Side-chain replacements in a nanobody against an ABM domain-containing protein

The target is an ABM domain-containing protein from Rhodobacterales: MSKHVAEIVTFKLADGVSPADFTALMQRTEGFVRAQDGFVTRQLSQSEDGSWTDYVVWKDMATAQKVAQEFMQQDFTPEVMAAIAPDSASMRHEEVLWQMAP

The starting nanobody, numbered sequentially along its chain, is: QVQLVESGGGLVRTGGSLRLSCAASGSDGRLPLWKWYRQAPGLQREWIATIPIFNLTVYASSVEGRFTGSRENEETVYLYLNNLEPEDTAVYYCEVYEAKEKRYYWGQGTQVTVSS

In silico complex, binder last:
């Protein structure tokens, strides 16, 4: 059985992009992500040092890879990429070994 | 106004390699998303690669494993063409999204010709 996969993207915002504006921009991606047949959960967060984390859990790595490729083709993608500071972003995938919810 | 210039095309034998470059000038804003396309004679333009601002370049299936896209800096991207075949013969174009004006720009293309 495939394990759930966390896709963890960390980054900083480009100059002139407010946290509120970036949050609204990323909310435009909700319909695309929610529609994916392997979507489990997502949260977007900011640390005190100005770093952001987009944390998504997918049912398996194949889903994460498929969605990443399709994400690059969406109408909102150029604006999302423009809102992220150059050379600040990284993405990694981790096997989810344990998860709990209320 | 953004101007894009592709370069690095030429004549190469089957199995050969080339590096294409796309350089932008005249931008007042960010250039966060680049794409490569090609157009063979008599055919429609074909998307072949998308190069975002981070480590996930995506490719069309026809070129995956043979072509590699990379970003040199904020104004230059490359496309490495390996194991070329005659069917890769085409004019190769780059496209960039310019974020301040929210417009796409294209270059005039660079010819790649692969001989048997």
């Amino acid at each position: 059985m495939s394990k759930h996969v966390a896709e963890i993207v960390t980054f900083k915002l480009a100059d002139g992009v407010s946290p509120a504006d970036f949050t609204a921009l990323m909310q435009r991606t909700e319909g695309f992500v929610r529609a994916q047949d392997g979507f489990v959960t997502r949260q977007l967060s900011q640390s005190e040092d100005g770093s952001w984390t987009d944390y998504v859990v997918w049912k398996d790595m194949a889903t994460a890879q498929k969605v990443a490729q399709e994400f690059m083709q969406q109408d909102f993608t150029p604006e999302v990429m423009a809102a992220i500071a150059p050379d600040s972003a990284s993405m990694r995938h981790e096997e989810v070994l344990w998860q709990m919810a209320p | 106004q953004v101007q894009l210039v592709e370069s690095g095309g030429g004549l190469v034998r089957t199995g050969g390699s080339l590096r294409l470059s796309c350089a932008a000038s005249g931008s007042d804003g960010r250039l966060p998303l680049w794409k490569w396309y090609r157009q063979a004679p008599g055919l429609q333009r074909e998307w072949i690669a998308t190069i975002p601002i981070f480590n996930l370049t995506v490719y069309a299936s026809s070129v995956e494993g043979r072509f590699t896209g990379s970003r040199e800096n904020e104004e230059t991207v490359y496309l490495y063409l390996n194991n070329l075949e005659p069917e890769d013969t085409a004019v190769y174009y780059c496209e960039v999204y310019e974020a301040k004006e929210k417009r796409y720009y294209w270059g005039q293309g660079t010819q790649v010709t692969v001989s048997s």

All structures and outcomes described here are computed predictions, not experimental measurements.

The first round applies T50I/V58Y to the starting design, the initial reference. In CDR2, T50 only grazes target M72 and Q73, while V58 meets target Q69 and M72. In the prediction, the pair appears neutral and is not kept. I50 rests on target M72 and Y58 additionally reaches target A68, without net benefit.

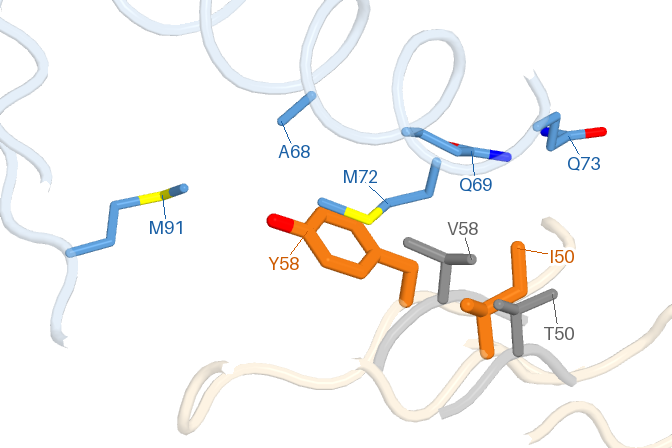
T50I/V58Y near target A68, Q69 and M72, with old side chains gray, new ones orange and target residues blue. The close-ups each come from a single predicted structure, whose polar contacts are dashed; the text follows the consensus of the predictions, so the two can differ.

I53A shortens a CDR2 side chain that touches target M81 and I84. The predicted hold on the target is tighter, and the variant becomes the reference. A53 meets target P86 and forms a backbone-to-backbone hydrogen bond with target D87. The smaller residue probably lets the two main chains approach.

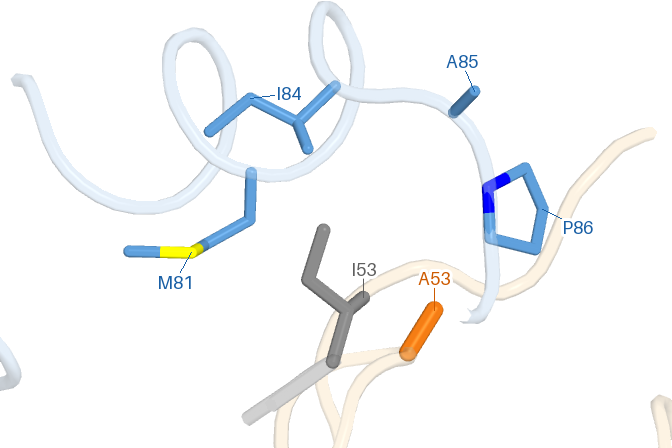
I53A near target M81, I84 and P86.

P32V/F54Y alters P32 in CDR1, which contacts target M81 and A82, and F54 in CDR2, which contacts target M81, I84 and A89. When the pair is introduced, the modelled complex is weaker. V32 keeps the proline's partners, but Y54 trades target I84 for M72 and M91, and the backbone bond to target D87 disappears. The added hydroxyl may displace the loop, although neither replacement is isolated.

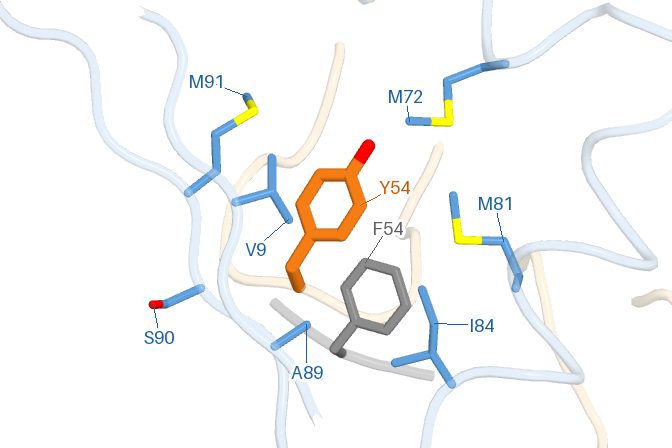
F54Y near target M72, M81, A89 and M91.

A53Y enlarges the alanine beside target P86 and D87. Predicted binding worsens. Y53 still touches target P86 but loses the backbone bond, supporting the inference that this position needs a small residue.

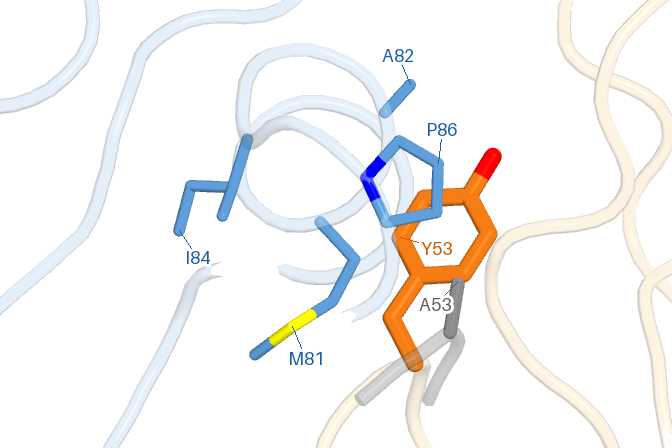
A53Y near target I84 and P86.

R30Y/P52A replaces a CDR1 arginine hydrogen-bonded to the backbone of target A82 and a CDR2 proline lying against target M81. The pair gives a lower computed affinity. Y30 contacts target A82 and P86 and bonds to the backbone of target I84, whereas A52 scarcely reaches target M81. Binder L33 also loses target T77 and M81, so looser packing may be responsible.

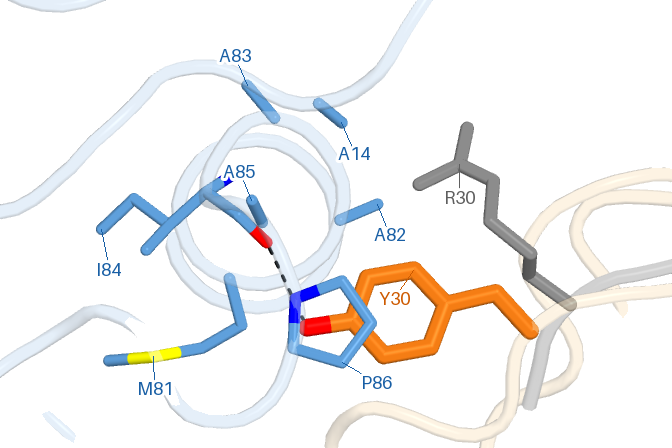
R30Y near target A82, I84 and P86.

Y104G removes a CDR3 ring that rests on target P78. All told, the variant is predicted to bind about equally well, and the reference stands. G104 makes no lasting contact, so the ring seems dispensable, although new contacts elsewhere may compensate.

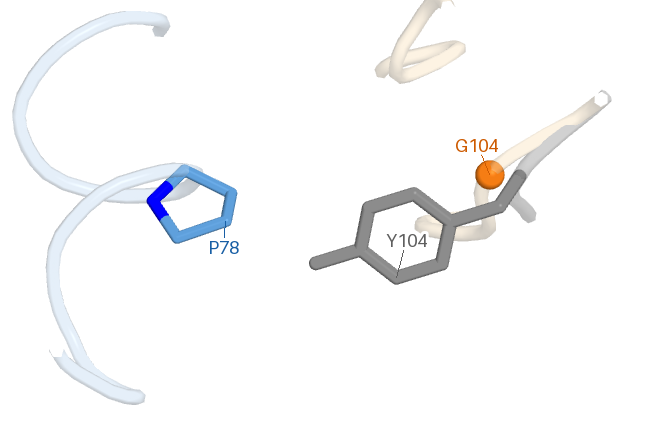
Y104G near target P78.

V58Q exchanges a valine that touches target M72 in the reference. According to the prediction, it compromises binding. Q58 reaches target Q69 as well as M72, but binder L33, W47 and P52 lose contacts. The longer, polar side chain may disturb how the binder sits.

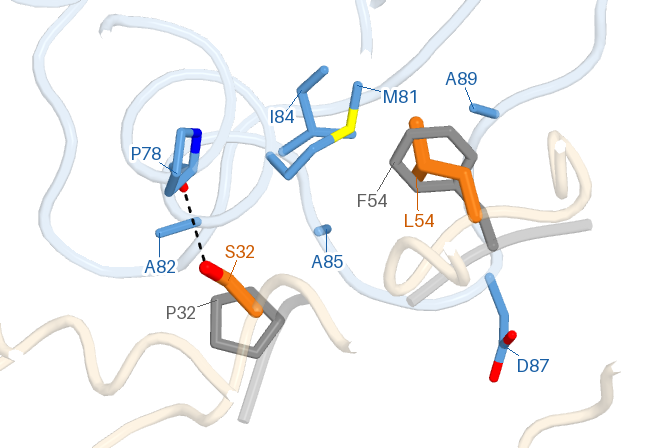
V58Q near target Q69 and M72.

P52W/Y97F changes the proline against target M81 and a CDR3 tyrosine against target P78. The modelled hold is far looser. F97 retains its contact, while W52 spreads over target M81, I84 and A89, the patch used by binder F54. Crowding is a plausible cause, since that phenylalanine loses target M81 and the backbone bond to target D87 breaks.

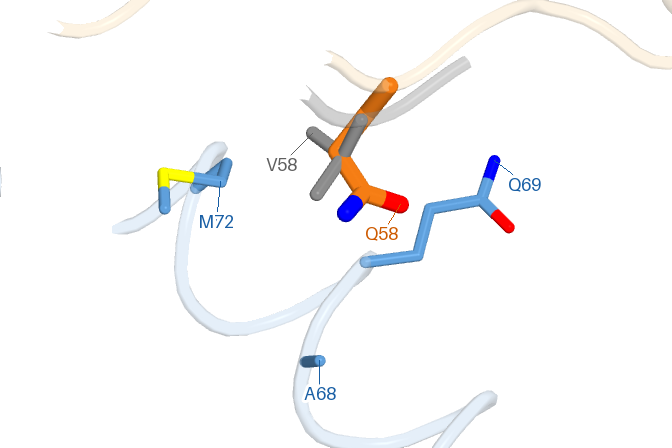
P52W near target M81, I84 and A89.

R30W/T50R replaces the arginine bonded to target A82 and a threonine now touching target M72. With both introduced, the predicted complex is much weaker. W30 contacts target M81, A82 and P86 without a backbone bond, R50 meets target M72 and Q73, and binder L33 loses target T77 and P78. Either the missing bond or a bulky charge beside methionine could be costly.

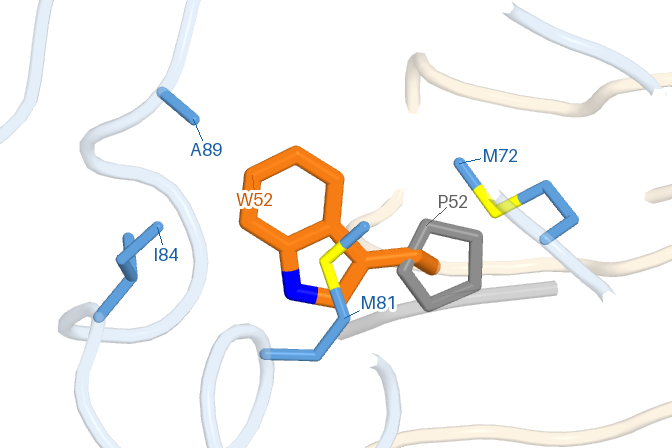
Wait

Side-chain figure order is fixed, so the close-up for this round follows.

I need to restate the document cleanly, since the figure numbering above must match the rounds.

Side-chain replacements in a nanobody: correction note

The figure above belongs to the P52W/Y97F round, and the close-up for R30W/T50R is given here.

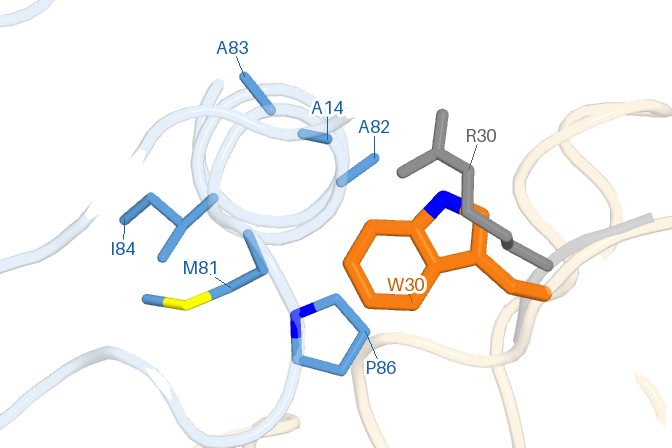
R30W near target M81, A82 and P86.

R30Y/Y104W changes the same arginine, bonded to target A82, and the tyrosine on target P78. Predicted binding improves, and both replacements enter the reference. Y30 lies against target A82 and P86 and hydrogen-bonds to the backbone of target I84, while W104 keeps the contact with target P78. Tyrosine may suit position 30 by combining a ring with a hydrogen-bonding group, but the gain belongs to the pair, and Y30 does not rescue the earlier variant carrying P52A.

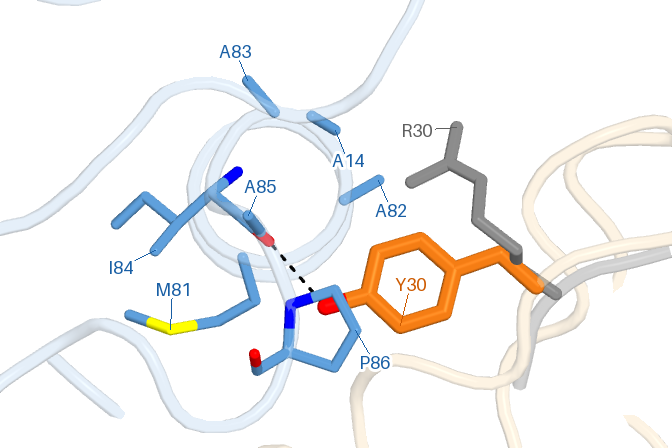
R30Y near target A82, I84 and P86.

T50I/L56F replaces a threonine that touches target M72 and now bonds to target Q73, together with a CDR2 leucine against target M91. The pair gives a higher computed affinity and is carried forward. I50 gives up the hydrogen bond but stays on target M72, while F56 spans target A68, M72 and M91. Fuller hydrophobic cover of the methionines is the likely reason, though neither replacement is tested alone.

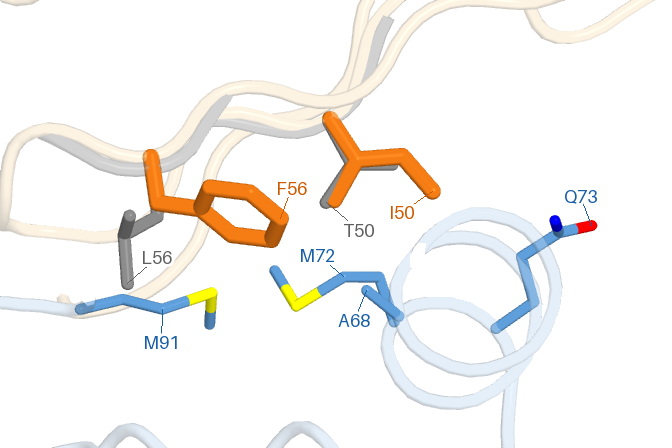
T50I/L56F near target A68, M72 and M91.

I50D/P52E substitutes acids for two residues that now contact target M72. Overall, the variant is expected to bind far more weakly. Both acids still touch that methionine, D50 bonds to target Q73, and E52 reaches target M81. These contacts probably cannot repay the cost of stripping water from charges against a nonpolar surface.

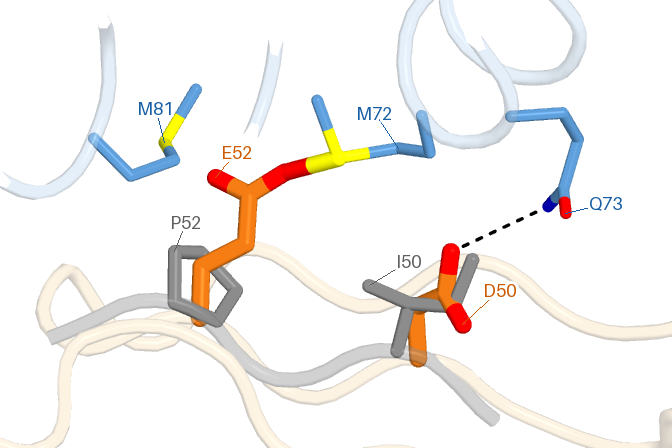
I50D/P52E near target M72, Q73 and M81.

L33Q/F54Y alters the CDR1 leucine against target T77, P78 and M81 and the phenylalanine against target M81, I84 and A89. In the prediction, binding appears severely compromised. Q33 exchanges its packing for a hydrogen bond to the backbone of target M72, Y54 retains only target A89, and the backbone bond to target D87 is lost. Added polarity seems to undo the hydrophobic centre of the interface.

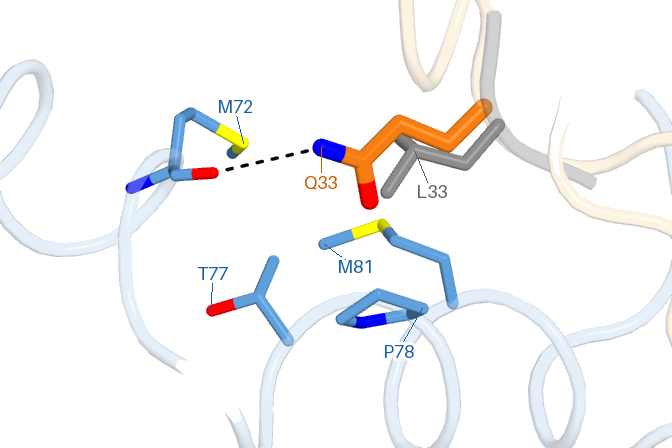
L33Q near target M72, T77, P78 and M81.

V58T replaces the valine, here touching target Q69 and M72. The predicted hold is neither tighter nor looser, and the valine stays. T58 keeps the same partners, presumably because threonine shares valine's compact, branched shape.

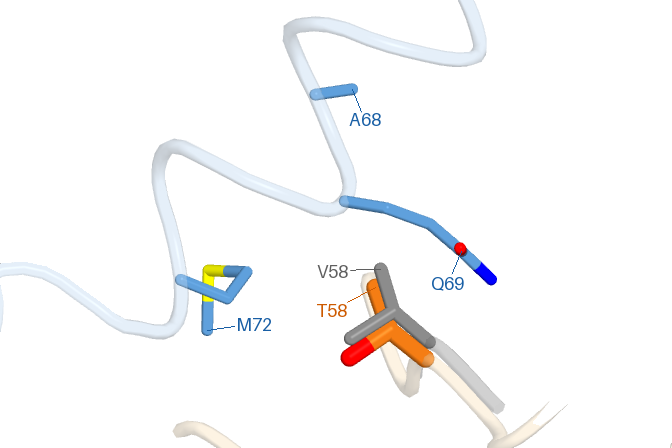
V58T near target Q69 and M72.

F54L removes the ring that meets target M81, I84 and A89. When it is introduced alone, the modelled complex is weaker. L54 loses target I84, and binder A53 loses target P86 and D87, which suggests that the ring holds the loop in position.

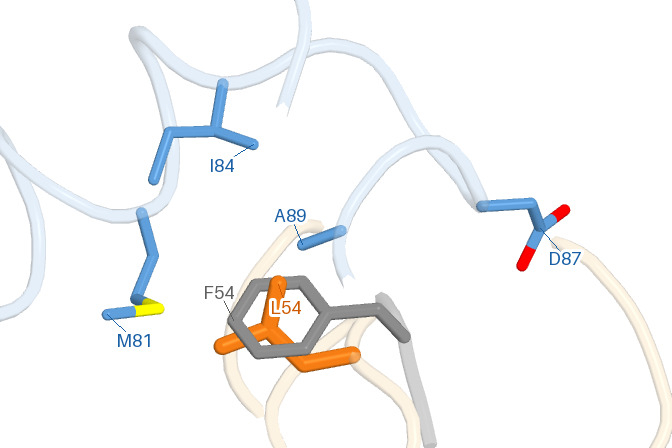
F54L near target M81, I84, D87 and A89.

The best design carries R30Y/T50I/I53A/L56F/Y104W and is predicted to bind far better than the start: QVQLVESGGGLVRTGGSLRLSCAASGSDGYLPLWKWYRQAPGLQREWIAIIPAFNFTVYASSVEGRFTGSRENEETVYLYLNNLEPEDTAVYYCEVYEAKEKRWYWGQGTQVTVSS

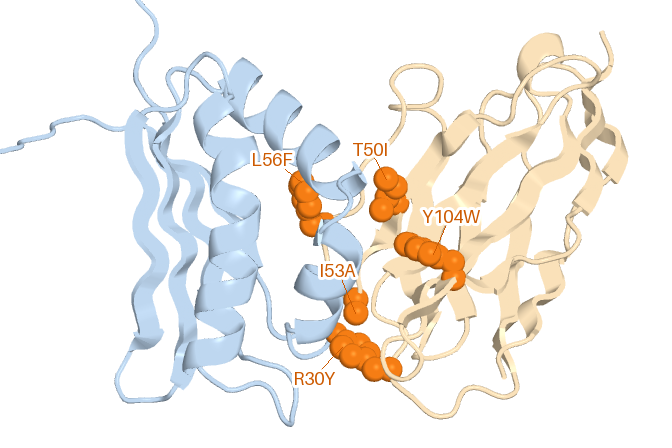
The final complex, with the target pale blue, the binder pale orange and the changed side chains as orange spheres.

The predictions favor a largely nonpolar surface over target M72, P78, M81 and M91, supplied by binder P32, L33, I50, P52, F54 and F56, with Y97 and W104 alongside. They favor a small residue at binder position 53, which permits the backbone bond to target D87, and phenylalanine next to it. Tyrosine at binder position 30 fares well alongside W104, and position 58 accepts valine or threonine. They disfavor bulk at 53, glutamine at 58 and leucine at 54 and, on the evidence of paired replacements, charges at 50 and 52, loss of either proline, and added polarity at 33 and 54.